This site on the putative efflux system component YknX from Clostridium magnum posed a largely polar problem. Its loops and strands offered asparagines, aspartates, lysines and exposed glycine backbone, with a few valines for hydrophobic contact. A binder covering such a surface has to replace the hydrogen bonds that water would otherwise supply.

Target sequence: MLSMKIKKAITLPLKAIGGSEGNYYVFKNNNGVAKKQTITTGEISGDIVEIKSGVKDGESVITTNVGNLQDGDGVKVVTE

Starting antibody Fv: VH: EVQLVQSGPELKKPGASVKVSCKASGYDFTEYALNWVRQAPGQGLEWMGWILTWTGKPTYADDFKGRFVFSLDTSVSTAYLQISSLKAEDTAVYYCERLARYRNWGQGTLVTVSS VL: DIQVTQSPSSLSASVGDRVTITCITSTDAGTSVNWYQQKPGKVPKLLISGASTLQPGVPSRFSGSGSGTDFTLTISSLQPEDVATYYCLQFDFDSWTFGQGTKVEIK

The predicted pose of the binder on its target:
Amino acid sequence: MLSMKIKKAITLPLKAIGGSEGNYYVFKNNNGVAKKQTITTGEISGDIVEIKSGVKDGESVITTNVGNLQDGDGVKVVTE
Amino acid sequence: EVQLVQSGPELKKPGASVKVSCKASGYDFTEYALNWVRQAPGQGLEWMGWILTWTGKPTYADDFKGRFVFSLDTSVSTAYLQISSLKAEDTAVYYCERLARYRNWGQGTLVTVSS
Amino acid sequence: DIQVTQSPSSLSASVGDRVTITCITSTDAGTSVNWYQQKPGKVPKLLISGASTLQPGVPSRFSGSGSGTDFTLTISSLQPEDVATYYCLQFDFDSWTFGQGTKVEIK
Repeated sequence: MLSMKIKKAITLPLKAIGGSEGNYYVFKNNNGVAKKQTITTGEISGDIVEIKSGVKDGESVITTNVGNLQDGDGVKVVTE
Repeated sequence: EVQLVQSGPELKKPGASVKVSCKASGYDFTEYALNWVRQAPGQGLEWMGWILTWTGKPTYADDFKGRFVFSLDTSVSTAYLQISSLKAEDTAVYYCERLARYRNWGQGTLVTVSS
Repeated sequence: DIQVTQSPSSLSASVGDRVTITCITSTDAGTSVNWYQQKPGKVPKLLISGASTLQPGVPSRFSGSGSGTDFTLTISSLQPEDVATYYCLQFDFDSWTFGQGTKVEIK
């Protein structure tokens, strides 16, 4: 009998990720205000990046215009 | 040029109400949240909360839940801070701040509450 | 609640001196600490975001460092125009807290 454990991986589009190798981050959407969050990444497949740490299921992450954000910016975010 | 122009100084008695305005220009008003910060004379900065200009949803710091109300009129690109049941300890300069990448501040509005 | 403690509360230094202001947060802020400058009679101005990111137009003698609970603002060579009160601000998902401020003067 073969069993598989399905692991839920948190993934984000590459455009959501700022910084450089060893110092990656995202901006979480905290009630309309951006909060910078250091992350660790896993496998990158095309434009999709596995997130090992820093983001939990159900959290909102800003995916556009990340290069123009700073910690504490209050920006209009449209969810898909 | 981005500007936040606040209403002029107010002199009030305890128990009255005041409404401070913050008129924005030079950008799309509903693209950025607005912060409210107060500074009592000779004291430090105190965060009061913010308002999302695209929904009108406010968030208040714990000490400002109650007598303090944030509101908007998007047709004239203006945010408001209303303080009811004024107390002497409400005497302060009240600032609005645009929460854009390079923060913009209003000039401040002095509210004085004295008998 | 979150407490943010700056030290010193005031200092007096000579032009050219290295000035260090510390900010201690009661909870782990990660790097979510901003530094503001308020010159006498002026509105506050953001100097440093995210503990260490210098804002455009801010002189390079200003720098910020730290993570977790200990943060530092440094002025490498104090200038007369740096006379101001400096505030750190910790922000979290539902709460923002200013430090009490550090007044910097020229002696």

All structures and binding effects here were computed, and none was tested experimentally. Binder residues carry H: (heavy) or L: (light) and are numbered sequentially along each chain; unprefixed residues belong to the target. Each design was compared with the baseline, meaning the best design up to that point.

## Design 1: L:S32K

L:Ser32 in CDR-L1 hydrogen-bonded to Asp71. What swapping it for lysine did, basically, was leave predicted binding about as it was. The Fv docked differently, with L:Lys32 against Glu43, suggesting that the longer side chain did not suit the original arrangement. The baseline stayed.

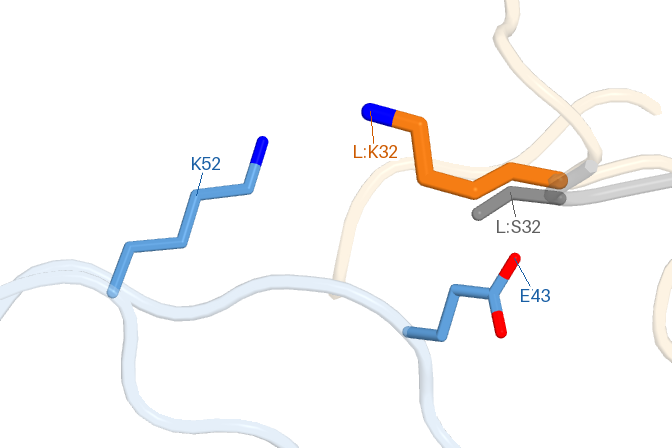
L:S32K near Glu43 and Lys52, with the old binder overlaid on the new pose (old side chain gray, new orange, target residues blue). Each close-up shows one of several predicted models, with close polar atoms joined by dashes; the text counts only contacts that most of the models share.

## Design 2: H:W54F and H:L99A

H:Trp54 in CDR-H2 lay across Gly32, Gly74, Val75 and Lys76, while H:Leu99 in CDR-H3 shared a backbone hydrogen bond with Gly74. Toward YknX, the pair was predicted to be unfavorable. No reliable complex emerged. Both swaps shrank hydrophobic side chains and may have loosened the fit, but their effects could not be separated.

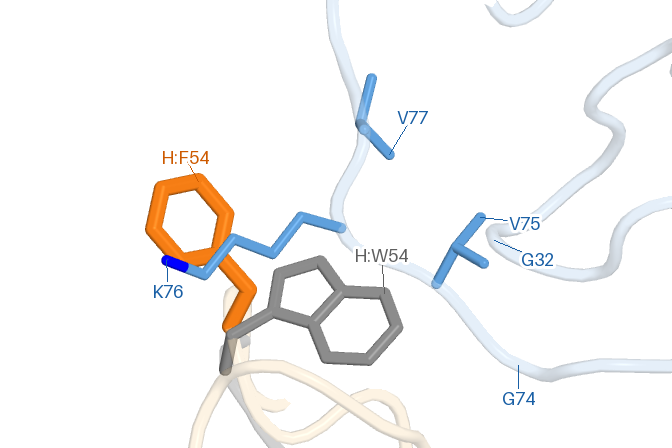
H:W54F beside Gly32, Gly74, Val75 and Lys76.

## Design 3: H:A33Q and L:S49Y

H:Ala33 in CDR-H1 sat against Gly74, bonded backbone to backbone, and framework residue L:Ser49 hydrogen-bonded to Gln70. The computed verdict was an impaired binder. Its placement was uncertain, and either larger side chain could have crowded a close contact.

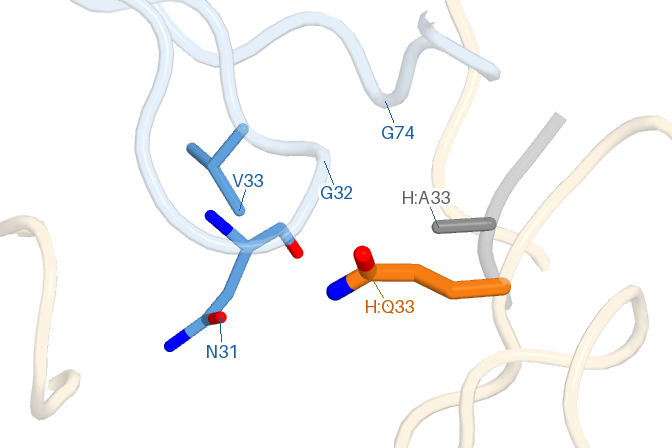
H:A33Q beside Asn31, Gly32, Val33 and Gly74.

## Design 4: H:Y32R and H:Y102L

H:Tyr32 in CDR-H1 rested on Val75, whereas H:Tyr102 in CDR-H3 only grazed Gln70. In essence, these swaps reduced predicted binding. No dependable docking remained. Arginine may have covered the valine less well than an aromatic ring, although the leucine could also have unsettled CDR-H3.

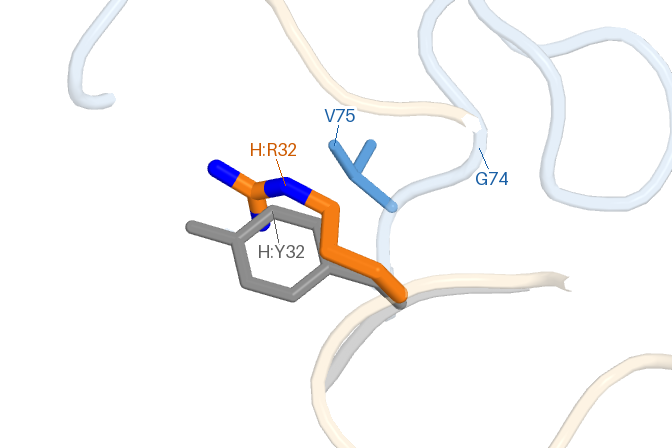
H:Y32R beside Gly74 and Val75.

## Design 5: H:Y102F and H:R103S

In CDR-H3, H:Tyr102 brushed Gln70, while H:Arg103 formed a salt bridge with Asp73 and hydrogen bonds to the backbone of Asp71 and Gly72. The modeled effect on binding was unfavorable, and the complex was poorly defined. Serine lacks the reach and charge to hold this acidic loop as arginine did, a plausible cause that was not tested alone.

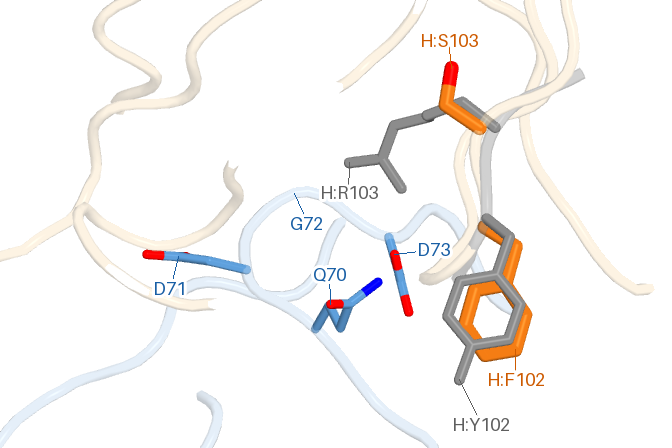
H:R103S and H:Y102F overlaid on the earlier pose, near Gln70, Asp71, Gly72 and Asp73.

## Design 6: L:S32F

This swap replaced L:Ser32, the hydrogen-bond partner of Asp71, with phenylalanine. The predicted verdict was a severely impaired binder, with no convincing position on the target. As with lysine, a large residue apparently did not fit the original arrangement, and the rigid, nonpolar ring seemed to find no alternative.

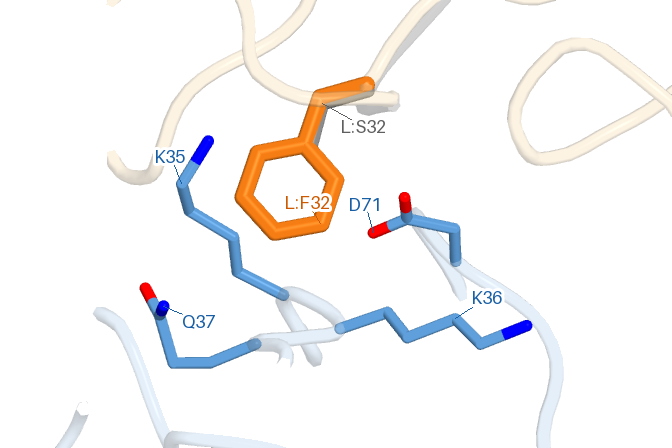
L:S32F overlaid on the earlier pose, near Lys35, Lys36, Gln37 and Asp71.

## Design 7: L:F93V

L:Phe93 in CDR-L3 leaned on Lys28, Asn30 and Lys35, and its backbone hydrogen-bonded to Asn30. Swapping in valine left expected binding basically unchanged. L:Val93 kept only the packing against Asn30, so the ring's wider contacts probably added little. The starting design remained the baseline.

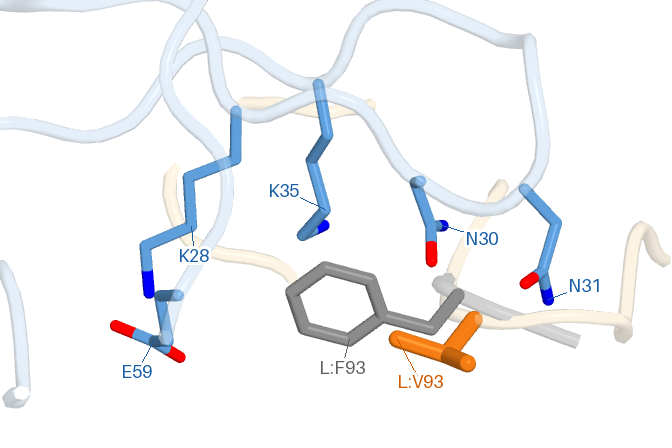
L:F93V near Lys28, Asn30, Asn31 and Lys35.

## Design 8: H:K57T and L:F91L

H:Lys57 in CDR-H2 had no lasting contact with the target, and L:Phe91 in CDR-L3 lay against Asp71 and Gly72. For YknX binding, the prediction was strongly favorable, and both swaps entered the baseline.

H:Thr57 also stayed clear of the target, while L:Leu91 kept the Asp71 contact. L:Asn34 gained a hydrogen bond to the Asp71 backbone and H:Leu99 settled against Asp73, although H:Arg101 stopped packing against Gln70. The smaller leucine may have let the acidic loop seat better, but removing a positive charge opposite a lysine-rich target could also have helped. Neither swap was isolated.

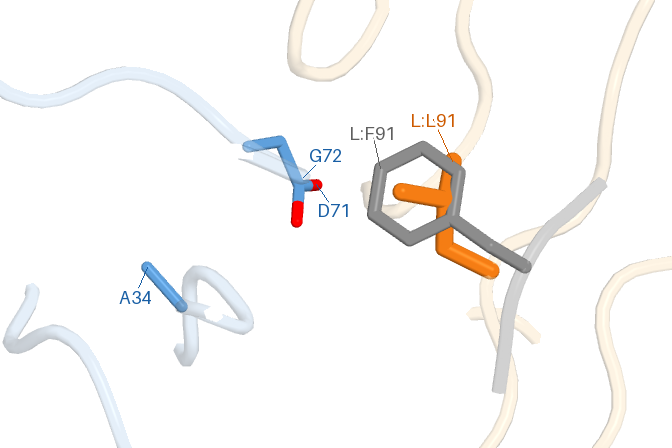
L:F91L beside Ala34, Asp71 and Gly72.

## Design 9: H:W54F and L:F93L

In the new baseline, H:Trp54 covered Gly74, Val75 and Lys76, and L:Phe93 touched Asn30. The computed verdict was a greatly impaired binder that could not be placed reliably. Valine had been tolerated in place of L:Phe93, and both designs containing H:W54F had lost ground. Suspicion therefore fell on losing the broad indole ring, though that swap was never made alone.

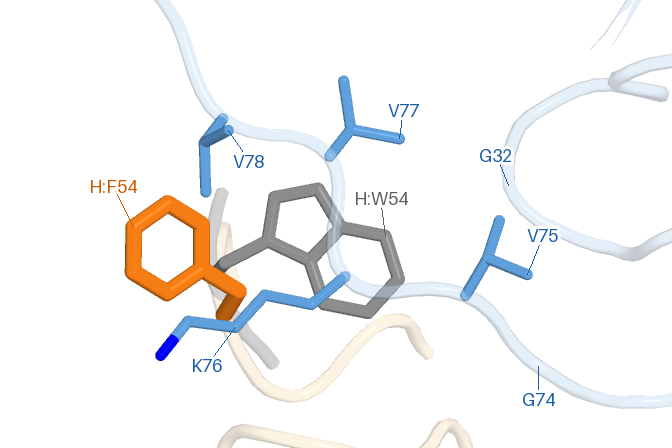
H:W54F near Gly32 and the stretch from Gly74 to Val78.

## Design 10: L:F93N

L:Phe93, resting on Asn30, became asparagine. What this did, basically, was leave modeled binding where it stood. L:Asn93 only skimmed Asn30 and Lys35, H:Arg101 lost its packing against Asn68, and L:Ser32 lost a hydrogen bond to Lys35. These contacts appeared dispensable, but the swap was not carried forward.

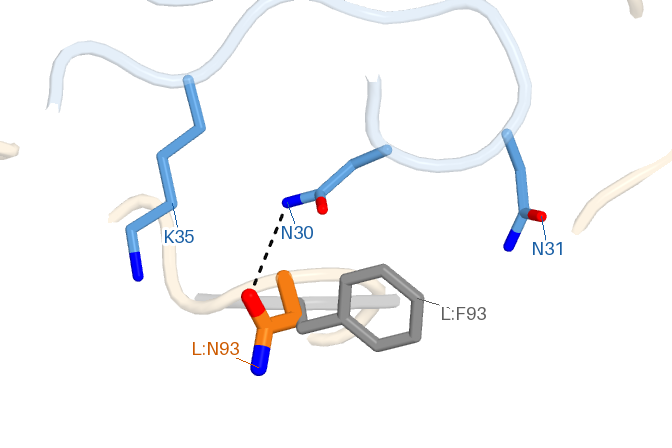
L:F93N beside Asn30, Asn31 and Lys35.

## Design 11: L:V33T

L:Val33 in CDR-L1 made only glancing contact with Asp71. Swapping it for threonine was predicted to be favorable, and this became the baseline. L:Thr33 touched Asp71 just as faintly, so the contacts did not explain the gain.

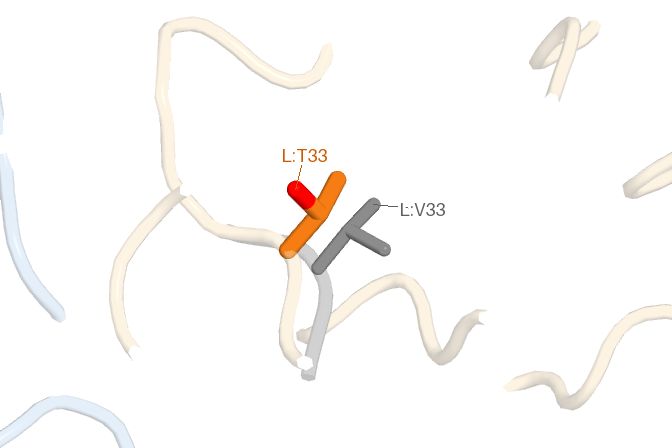
L:V33T, with no target residue near enough to be drawn.

## Design 12: H:A33Y

Tyrosine replaced H:Ala33, which nestled against Gly74 and hydrogen-bonded to its backbone. The modeled verdict was a much poorer binder, lacking any settled binding mode. Together with the earlier glutamine design, this suggested that the backbones approached too closely to admit a large side chain.

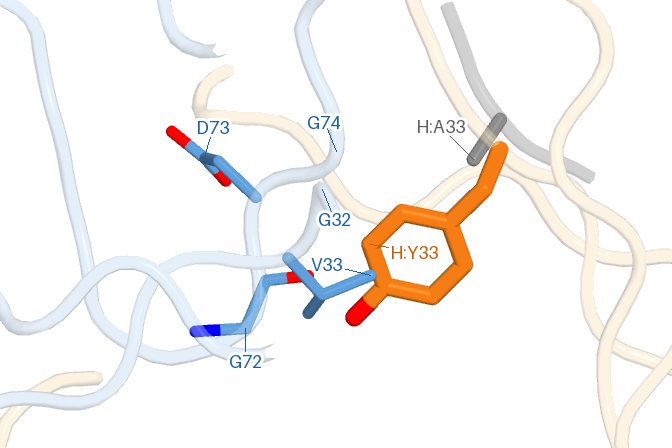
H:A33Y overlaid on the earlier pose, near Gly32, Val33, Gly72, Asp73 and Gly74.

## Design 13: H:L99R and L:W96L

H:Leu99 touched Asp73 and bonded to the Gly74 backbone, while L:Trp96 in CDR-L3 spanned the target's Val33 and Gly72. Put simply, the swaps sharply reduced predicted binding. No trustworthy complex resulted. Despite the nearby aspartate, arginine may have been hard to bury, or leucine may have left a gap where the indole had been.

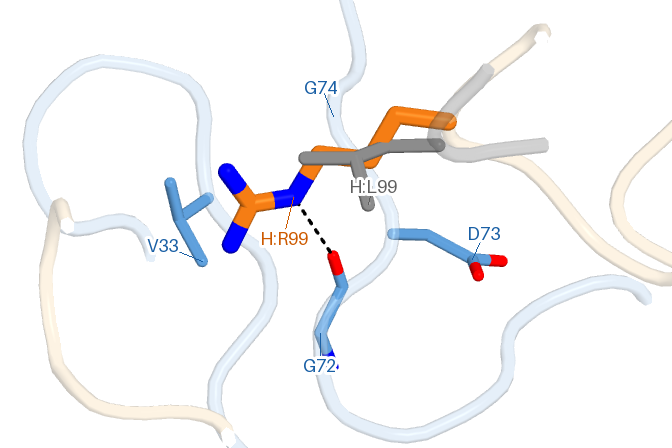
H:L99R beside Val33, Gly72, Asp73 and Gly74.

## Design 14: L:S49Q and L:G50P

L:Ser49 lay against Gln70, and the backbone of L:Gly50 in CDR-L2 hydrogen-bonded to Lys36. Against this target, the pair was computed to be highly unfavorable. The docking became uncertain. Proline restricts the backbone and lacks an amide hydrogen, so it could have distorted the loop, while glutamine could have crowded Gln70.

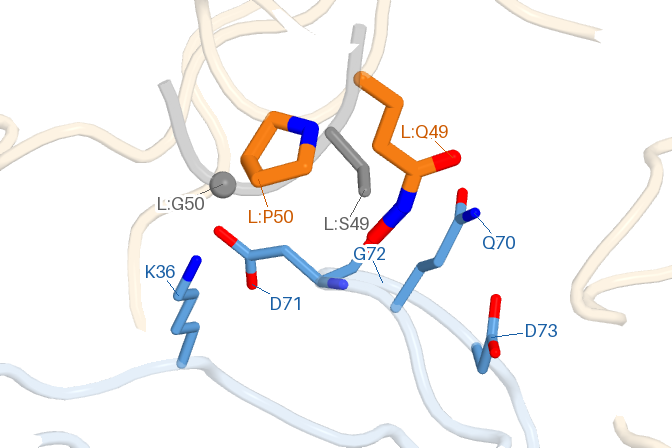
L:S49Q and L:G50P near Lys36 and the stretch from Gln70 to Asp73.

## Design 15: L:G30D and L:D94S

L:Gly30 in CDR-L1 had no consistent target partner, and L:Asp94 in CDR-L3 hydrogen-bonded to Asn31. The predicted verdict was an improved binder, and both swaps were kept.

L:Asp30 pressed against Thr38 and hydrogen-bonded to its side chain and backbone, while L:Ser94 made no stable contact. L:Thr31 also reached Thr38 and H:Trp50 met Asn30, though H:Arg101 no longer packed against Asn68. The new hold on the strand plausibly outweighed the lost contacts, but either swap could have contributed.

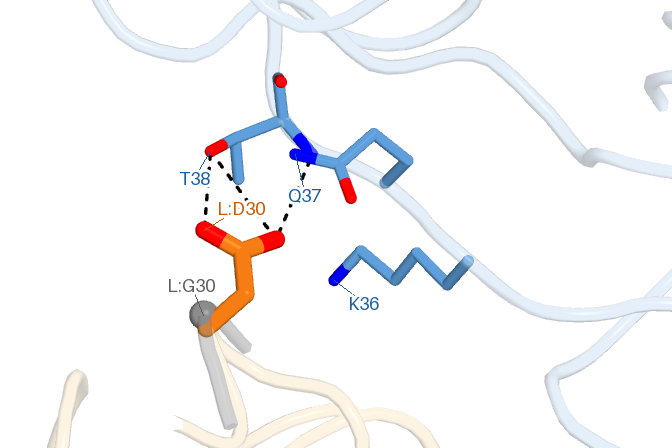
L:G30D beside Lys36, Gln37 and Thr38.

## The resulting binder

The best design combined H:K57T, L:G30D, L:V33T, L:F91L and L:D94S. It was predicted to bind far better than the starting Fv, with a confidently modeled interface.

Final sequences: VH: EVQLVQSGPELKKPGASVKVSCKASGYDFTEYALNWVRQAPGQGLEWMGWILTWTGTPTYADDFKGRFVFSLDTSVSTAYLQISSLKAEDTAVYYCERLARYRNWGQGTLVTVSS VL: DIQVTQSPSSLSASVGDRVTITCITSTDADTSTNWYQQKPGKVPKLLISGASTLQPGVPSRFSGSGSGTDFTLTISSLQPEDVATYYCLQLDFSSWTFGQGTKVEIK

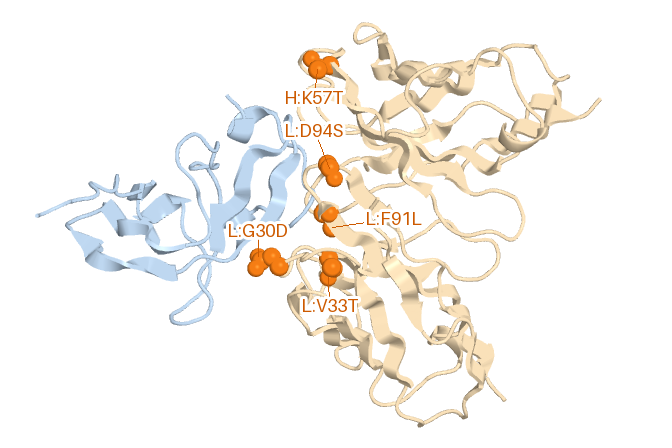
The final complex, with the target pale blue, the binder pale orange and side chains changed from the start as orange spheres.

## What the target wanted

The predictions favored a close fit along Gln70 to Lys76. H:Ala33 and H:Leu99 made backbone hydrogen bonds with Gly74, as H:Glu31 did with Lys76, and the long, positive H:Arg103 held the acidic loop. Aromatic side chains at H:Tyr32, H:Trp50, H:Trp54 and L:Trp96 covered nearby valines and glycines, although the evidence for needing them came only from paired swaps or, for H:Trp50, contacts alone.

On the light chain, the favored models placed an aliphatic L:Leu91 and small polar L:Ser32 and L:Asn34 around Asp71, with a hydrogen-bond acceptor, L:Asp30, facing Thr38. L:Thr33 helped for unclear reasons, and L:Phe93 could give way to valine or asparagine with little predicted change.

The predictions argued against bulk at H:Ala33 and an aromatic ring at L:Ser32. Less directly, they discouraged shrinking H:Trp54 or L:Trp96, replacing H:Leu99 or H:Arg103, and enlarging or stiffening the L:Ser49 and L:Gly50 pair.